# Designing an antibody against ADP-ribose pyrophosphatase

Charged side chains are comfortable in water, and a binder that covers them has to make up for the water it displaces. That is the problem at this site on ADP-ribose pyrophosphatase from Chloroflexota, where aspartates and glutamates lie among arginines and small nonpolar patches.

The target sequence: MSPLQIERTQSSETVFDGRLIDVRRDTVRLPNGMTAEREIVVHPNVIGVVPELPDGRIVLVRQFRKSAERILLEIPAGGIDEGETPEQAVAREMAEETGYRVGSVESLGSFYTSPGYSTEFMYLFTATDLESGPPTEDTDEIEVVELPLADALSRLPDREMADAKTQIALLLYARRQESR

The starting antibody Fv: VH: EVQLQESGPSLVKPSQTLSLTCSVTGDSVKKRSWSWIRKFPGNKLEYMGYITRKGKTRYHPSLKSRISITRDTSKNQHYLQLSSVTTEDTATYYCANKPLYYWGEGTLVTVSA VL: DIVLTQSPATLSVTPGDSVSLSCRASQSVAYILHWYQQKSHESPRLLIKYVKELESGIPSRFSGSGSGTDFTLSINSVETEDFGMYFCQQSLSRHFTFGGGTKLEIK

Modelled complex:
């Protein structure tokens, strides 16, 4: 059996230069000597966070997702800005979306969100020592929802929780809590 | 080594548009987000706004109707335009990267009749 | 807007003194607070980012502390090259704001 081999890029063309994403088309050489085209969505890397309140509730956000045409209940998430570590992006995004200032963050894992076509890589965290404050951005499009973990887990089969990063984060968080 | 240099007129008349250029060397303007900051007489600093790697802009709310930040990746430059200036816009203007780690030398712009 | 209030406005000291400069925020900025130095006829220079992270090349006599709304820049044994303006800055909000500055001057 031959080991898996990389596909070497022969040429690359940006076919869409968007406000958030680029789409590029790469011509690659396959291991068998043939060529193929790969359509790649270039997306910024992101963070997601499970914010923990002292009473054991977690902080979620509800918003309309245009690409899914659905209102979803999700963990807070967002892009990593220039000059930020992933941890610093958590602090900024939490203040933007929920108003909570974060005292401490801890890694919960990381993964590619859809590697079949997207470059997007997500860093997950838990966040503690939360302090309430006014949101630093307009939040008219976001509803903050605070739930006990058990309640959030019971909703995972529901359509409003049909967000992969949220399901992954809550399941990883629940497993970590059990082993403590 | 990233270097930033502001250029433009040192004197602008009221009601005109102030236009400044930031020339970047040692890095590509396309690869970073870029900021403009000004320092008033009396040492008050004001963050004016920035432009991202994807060309998205964000401005201080008090300036939003008058300010424009743009870039030209082929010239490796980014620009500030501030319209309808008054004497209260007299300040030293700095360009910087967005997190404010690298600053230009600054250029004094006086708004006077 | 998140207002940063620095005190004192002016601090007159003799080289060798140890000093503390205060920055108070109108809202919590968690730990997203930075310090800059600006000497006469120079551009601002980043000293400390995220409350306590010293920038490369900054002497260890500089240190930062605080969280939330109350922050302090400390200079242990002031040297003659330390005189100038000091500004705090927050970036928790994308509307970055600066404090009004503290002038550190020779007595």
């Amino acid at each position: 059996m031959s080991p898996l081999q990389i596909e070497r890029t022969q040429s690359s063309e940006t076919v869409f230069d968007g406000r958030l994403i680029d789409v590029r088309r790469d011509t690659v050489r396959l291991p068998n000597g043939m060529t193929a085209e790969r359509e790649i969505v270039v997306h910024p890397n992101v963070i997601g966070v499970v914010p923990e309140l002292p009473d054991g509730r977690i902080v979620l956000v509800r918003q309309f997702r245009k690409s899914a045409e659905r209102i979803l209940l999700e963990i807070p998430a967002g892009g990593i800005d220039e000059g930020e570590t992933p941890e610093q992006a958590v602090a900024r995004e939490m203040a933007e979306e929920t108003g909570y200032r974060v005292g401490s963050v801890e890694s919960l894992g990381s993964f590619y969100t859809s590697p079949g076509y997207s470059t997007e890589f997500m860093y997950l965290f838990t966040a503690t020592d939360l302090e309430s404050g006014p949101p630093t951005e307009d939040t008219d499009e976001i509803e903050v929802v605070e739930l006990p973990l058990a309640d959030a887990l019971s909703r995972l089969p529901d359509r409003e929780m049909a967000d992969a990063k949220t399901q992954i984060a809550l399941l990883l968080y629940a497993r970590r809590q059990e082993s403590r | 080594e990233v270097q930033l240099q502001e250029s433009g007129p040192s004197l602008v008349k009221p009601s005109q548009t102030l236009s400044l250029t930031c020339s970047v060397t040692g890095d590509s303007v396309k690869k970073r987000s870029w900021s403009w900051i000004r320092k008033f007489p009396g040492n008050k600093l004001e963050y004016m706004g920035y432009i991202t790697r994807k060309g998205k802009t964000r401005y201080h709310p008090s300036l939003k109707s008058r300010i424009s930040i743009t870039r030209d990746t082929s010239k490796n430059q980014h620009y500030l335009q501030l319209s309808s200036v008054t004497t209260e816009d007299t300040a030293t203007y700095y360009c910087a990267n967005k997190p404010l780690y690298y600053w230009g030398e600054g250029t004094l712009v006086t708004v006077s009749a | 807007d998140i207002v940063l209030t620095q005190s004192p406005a002016t601090l007159s000291v003799t080289p060798g003194d140890s000093v503390s400069l205060s920055c108070r925020a109108s809202q919590s900025v968690a730990y997203i607070l930075h310090w800059y130095q600006q000497k006469s006829h120079e551009s601002p220079r980043l000293l400390i980012k995220y409350v306590k992270e010293l920038e490369s090349g900054i002497p260890s006599r500089f240190s930062g502390s605080g969280s939330g709304t109350d922050f302090t820049l400390s200079i242990n044994s002031v040297e003659t090259e330390d005189f100038g303006m000091y500004f705090c800055q927050q970036s928790l909000s994308r509307h970055f704001t600066f404090g009004g500055g503290t002038k550190l001057e020779i007595k």

HC and LC mark residues of the antibody's heavy and light chains, and numbering runs sequentially along each chain. Every structure here is predicted, and every verdict on binding is computed from those structures, not measured. Each mutant is made from the best design so far and compared with it.

1. The first swap is LC L92D, in CDR-L3, where the leucine rests against target A95, R101 and T136. Predicted binding is far weaker, and the model cannot place the mutant on the target with confidence. An aspartate might seem a natural partner for target R101, but it probably takes away useful nonpolar packing and puts a charge where water has trouble reaching it.

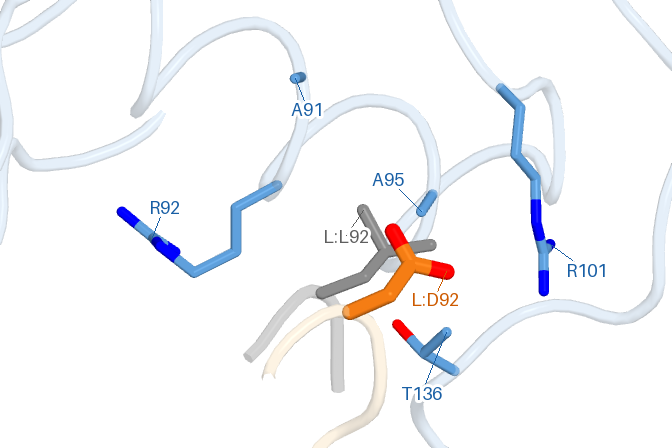
LC L92D overlaid on the earlier design's pose, with the old side chain in gray, the new one in orange, and target residues including A95, R101 and T136 in blue. Here and below, any dashes link polar atoms that lie close in one sampled model; a bond that most other predictions lack is treated as absent in the text.

2. This mutant pairs LC Y50G with LC L92H. The CDR-L2 tyrosine lies against target Q88 and hydrogen bonds to it, while the leucine covers target A95, R101 and T136. The pair underperforms badly in silico, leaving no reliable complex to inspect. Glycine removes a whole ring and histidine makes a nonpolar contact more polar, so either or both could be responsible.

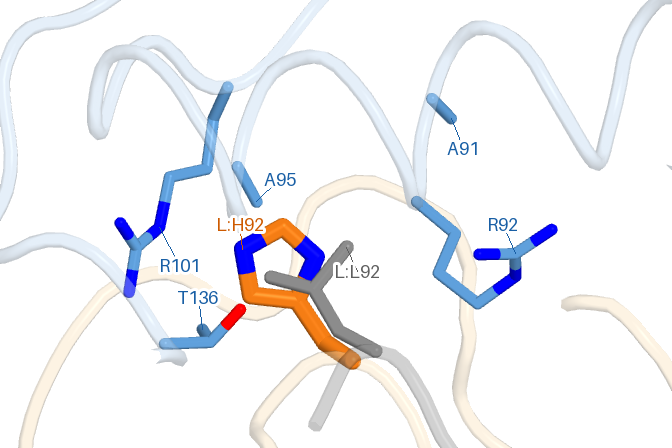
LC L92H overlaid on the earlier pose, near target A95, R101 and T136.

3. Next come LC S28E and LC R94E. The CDR-L1 serine touches target R101 and makes a backbone hydrogen bond to it. The CDR-L3 arginine forms salt bridges with target D81 and E96 while lying against the like-charged target R92. By the model, this mutant is much less likely to bind, and no trustworthy pose emerges. Repulsion between LC E94 and the target's acids is a plausible cause, though the two swaps cannot be separated.

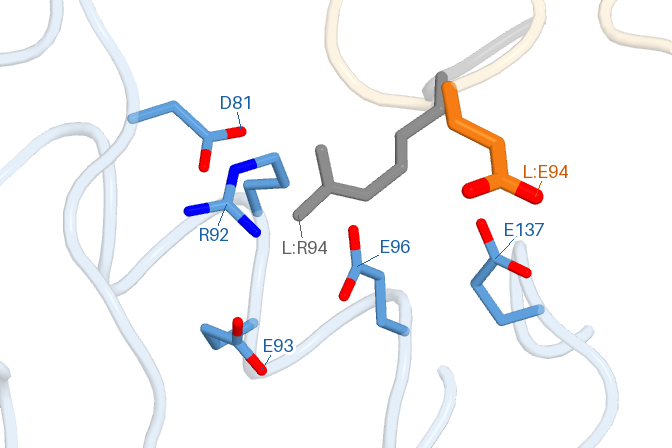
LC R94E superimposed on the earlier pose, among target D81, R92, E96 and E137.

4. LC Y50F removes the hydroxyl from the tyrosine that contacts and hydrogen bonds to target Q88. The swap is predicted to be harmless, with no clear gain, so the tyrosine stays. Phenylalanine loses the hydrogen bond but still leans on target Q88, which suggests that the hydroxyl adds little.

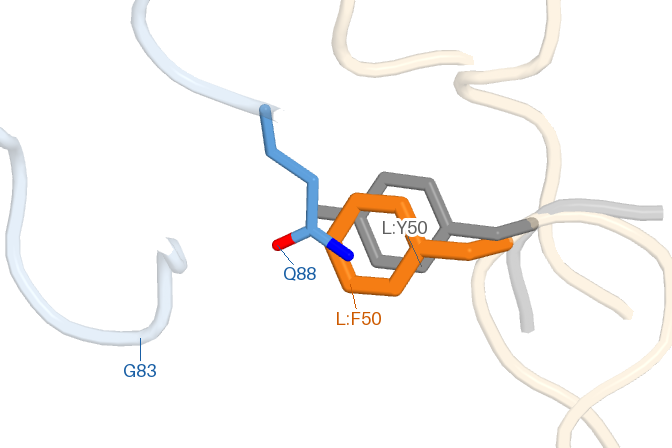
LC Y50F beside target G83 and Q88.

5. LC R94P replaces the arginine that pairs with target D81 and E96, this time with no other change. Predicted binding becomes far weaker, and the model finds no convincing way to seat the antibody. Proline cannot form salt bridges and may also distort CDR-L3. Loss of the positive charge would explain both this result and that of mutant 3.

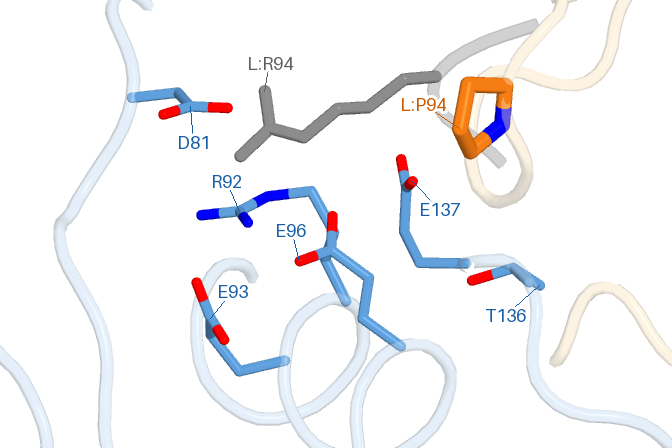
LC R94P set on the earlier pose, near target D81, R92 and E96.

6. LC S28T adds a methyl group to the serine that sits against target R101 and shares a backbone hydrogen bond with it. This is predicted to be very harmful, and the bound arrangement becomes uncertain. A branch so near the backbone may disturb the loop, but the contacts do not explain so large an effect.

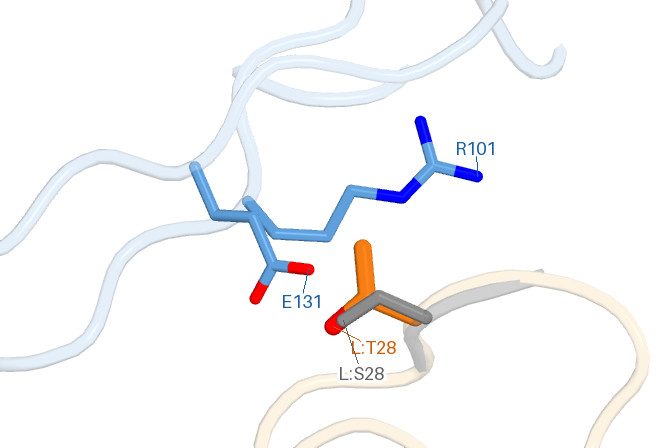
LC S28T overlaid on the earlier pose, with target R101 and E131.

7. In CDR-H2, HC R58E reverses the charge of an arginine that forms a salt bridge with target E137. The mutant underperforms by a wide margin in silico. The glutamate makes no lasting contact with the target, probably because an attraction has become a repulsion. The starting antibody remains the best design so far.

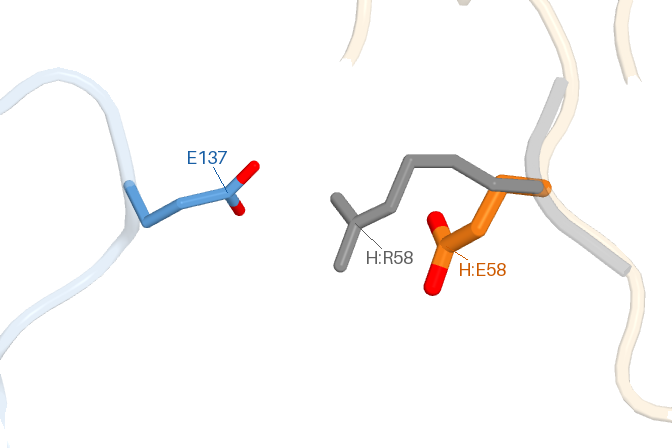
HC R58E and target E137.

8. Here HC S33G is combined with LC I32F. The CDR-H1 serine makes a backbone hydrogen bond to target E82, and the CDR-L1 isoleucine touches target A91. Predicted binding is stronger, and both swaps are carried forward. The glycine keeps the backbone bond, while the phenylalanine spreads across Q88, A91 and R92 on a target helix. LC R94 also gains a salt bridge with target E137. Broader coverage of the helix is an appealing explanation, but neither swap is tested alone.

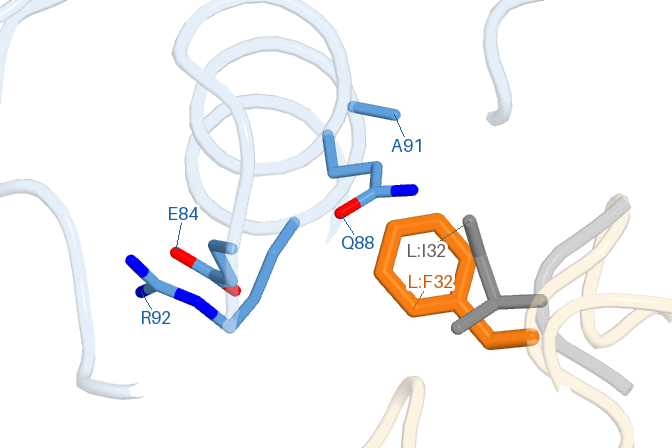
LC I32F with target Q88, A91 and R92.

9. HC G55R puts a long side chain on a CDR-H2 position where glycine has no consistent contact with the target. The mutant outperforms the best design so far in silico and takes its place. The arginine forms a salt bridge with target D17 and hydrogen bonds to that residue's backbone. It likely helps by reinforcing the hold on an acidic patch where neighboring HC K54 already pairs with target D17 and D22.

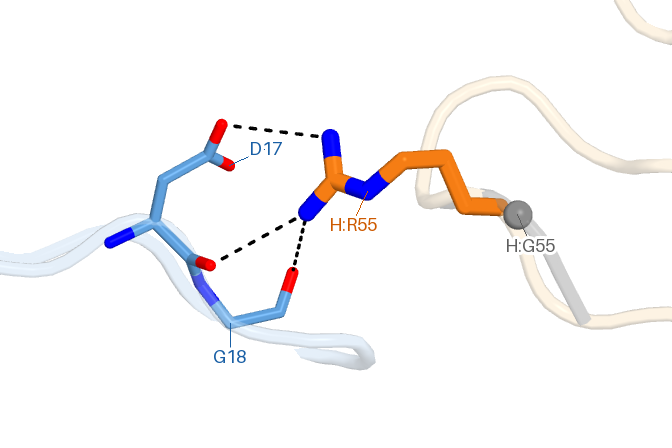
HC G55R beside target D17 and G18.

10. This mutant carries HC R55G and HC T57A, both in CDR-H2. The arginine engages target D17, whereas the threonine has no regular partner on the target. Together the swaps are predicted to be very harmful. Neither new residue holds a contact, and LC R94 loses its salt bridge with target E137. Giving up target D17 probably accounts for part of the drop, and the threonine may also help shape the loop.

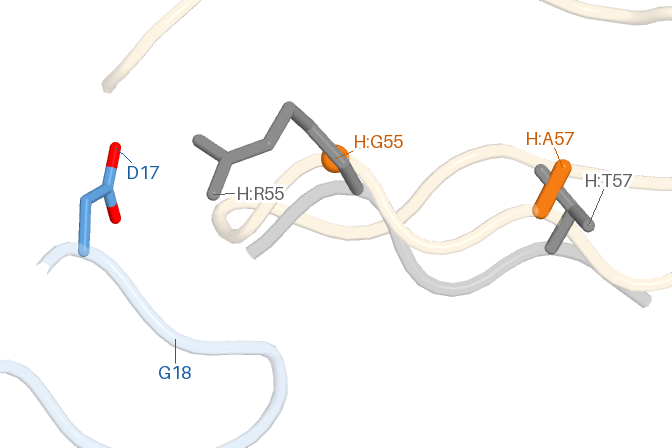
HC R55G and HC T57A, with target D17 and G18.

11. HC R58K puts lysine in place of the arginine paired with target E137. Predicted binding is essentially unchanged, and the arginine is retained. Lysine makes the same salt bridge. Taken with mutant 7, this suggests that the position depends on positive charge more than on arginine's particular shape.

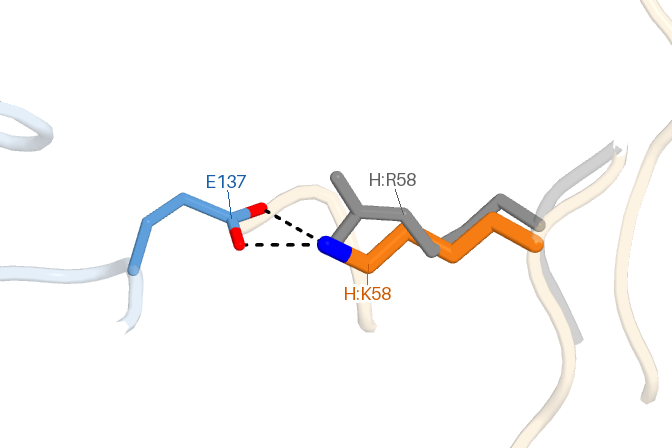
HC R58K and target E137.

12. Two lysines arrive together, as HC Y101K and LC S28K. The CDR-H3 tyrosine only grazes target G83, and the serine has its side-by-side contact and backbone bond with target R101. By the model, the mutant is less likely to bind. HC K101 finds no stable partner. LC K28 keeps the backbone bond but now lies against target E131, forming a salt bridge there. Lost packing on target R101 or the missing tyrosine ring may outweigh that new pairing.

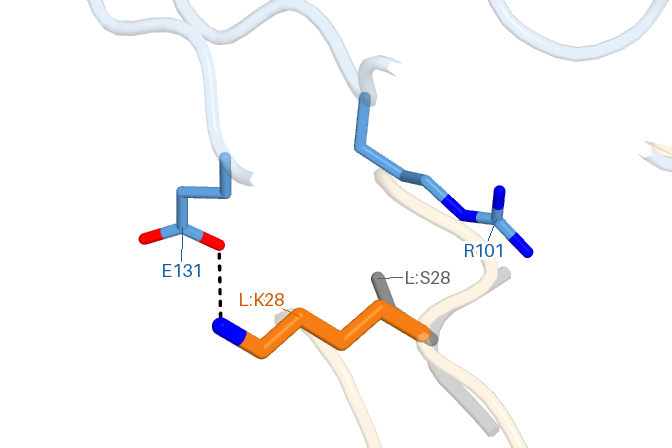
LC S28K with target R101 and E131.

13. The swaps here are LC Y31K and LC S93R. In the best design so far, the CDR-L1 tyrosine covers target Q88 and A91, and the CDR-L3 serine nestles against target T136. Predicted binding is much weaker, with no dependable pose from which to read contacts. Lysine may be a poor substitute for a ring on the helix, or arginine may crowd the target loop. Extra positive charge does not seem to be enough in itself, even at an acidic site.

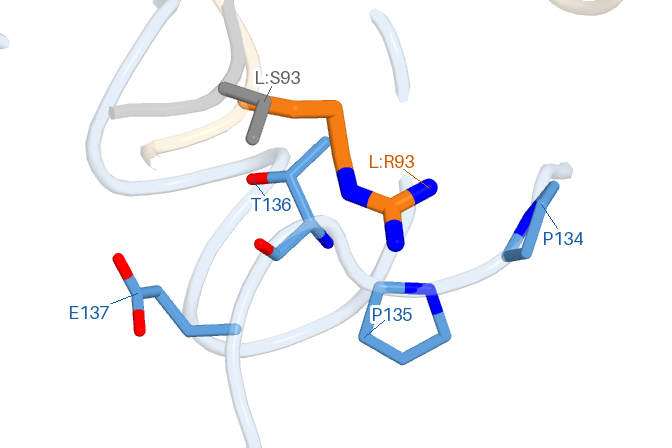
LC S93R superimposed on the earlier pose, by target P134, P135, T136 and E137.

14. HC R55W and LC S93Y put aromatic rings in place of the arginine paired with target D17 and the serine touching target T136. This mutant underperforms heavily in silico. The tryptophan merely brushes target D17, although HC K54 picks up contact with target L20. The tyrosine stays against target T136 and hydrogen bonds to target R101, but that arginine loses its hydrogen bond with LC Q27 and its packing with LC S28 and LC L92. Both the missing salt bridge and this rearrangement could contribute.

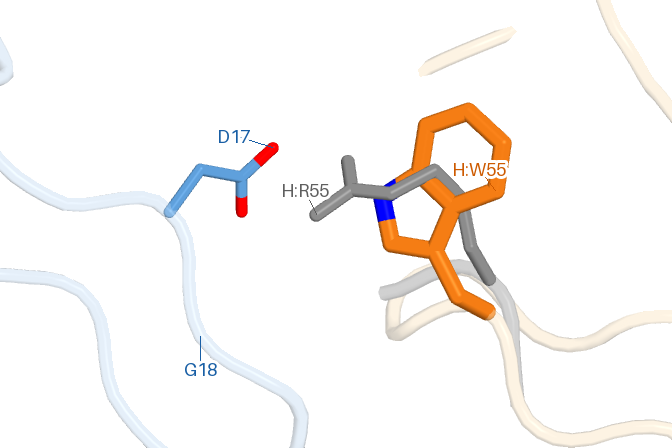
HC R55W near target D17 and G18.

The best design overall is mutant 9, which carries HC S33G, HC G55R and LC I32F. Its predicted binding is far stronger than that of the starting antibody, and its interface is modelled with confidence.

Its sequence: VH: EVQLQESGPSLVKPSQTLSLTCSVTGDSVKKRGWSWIRKFPGNKLEYMGYITRKRKTRYHPSLKSRISITRDTSKNQHYLQLSSVTTEDTATYYCANKPLYYWGEGTLVTVSA VL: DIVLTQSPATLSVTPGDSVSLSCRASQSVAYFLHWYQQKSHESPRLLIKYVKELESGIPSRFSGSGSGTDFTLSINSVETEDFGMYFCQQSLSRHFTFGGGTKLEIK

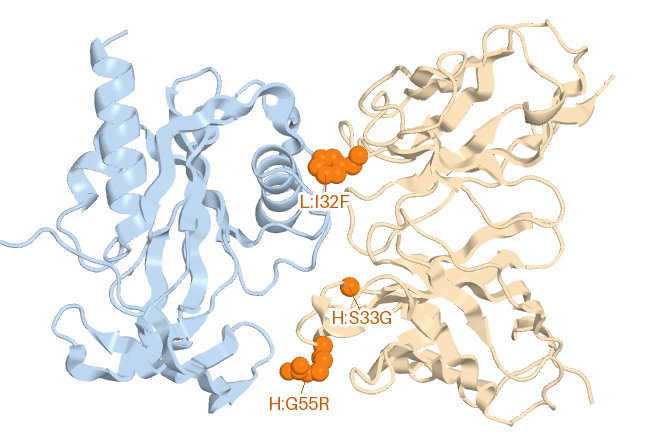
The whole final complex, with the target in pale blue, the antibody in pale orange, and side chains that differ from the start as orange spheres.

The predictions favor a binder with positive charges placed directly opposite the target's acids. HC K54 and HC R55 meet target D17, with the lysine also reaching target D22. HC R32 pairs with target E82, HC K98 with target D81, and LC R94 with target D81, E96 and E137. At HC position 58, either arginine or lysine serves target E137.

Along the target helix, they favor rings and nonpolar side chains: LC Y31 and LC F32 over target Q88 and A91, tyrosine or phenylalanine at LC position 50, and LC L92 against target A95. Around target R101 and T136, they favor keeping the small LC S28 and LC S93, although the latter is only ever changed alongside another residue.

The changes to avoid, by the model, are acids at HC position 58 or LC position 92, loss of the arginine at HC position 55 or LC position 94, and threonine at LC position 28. A new salt bridge or hydrogen bond should be weighed against the contacts it displaces, since the predicted gains here come from adding contacts while keeping the existing charge pairs.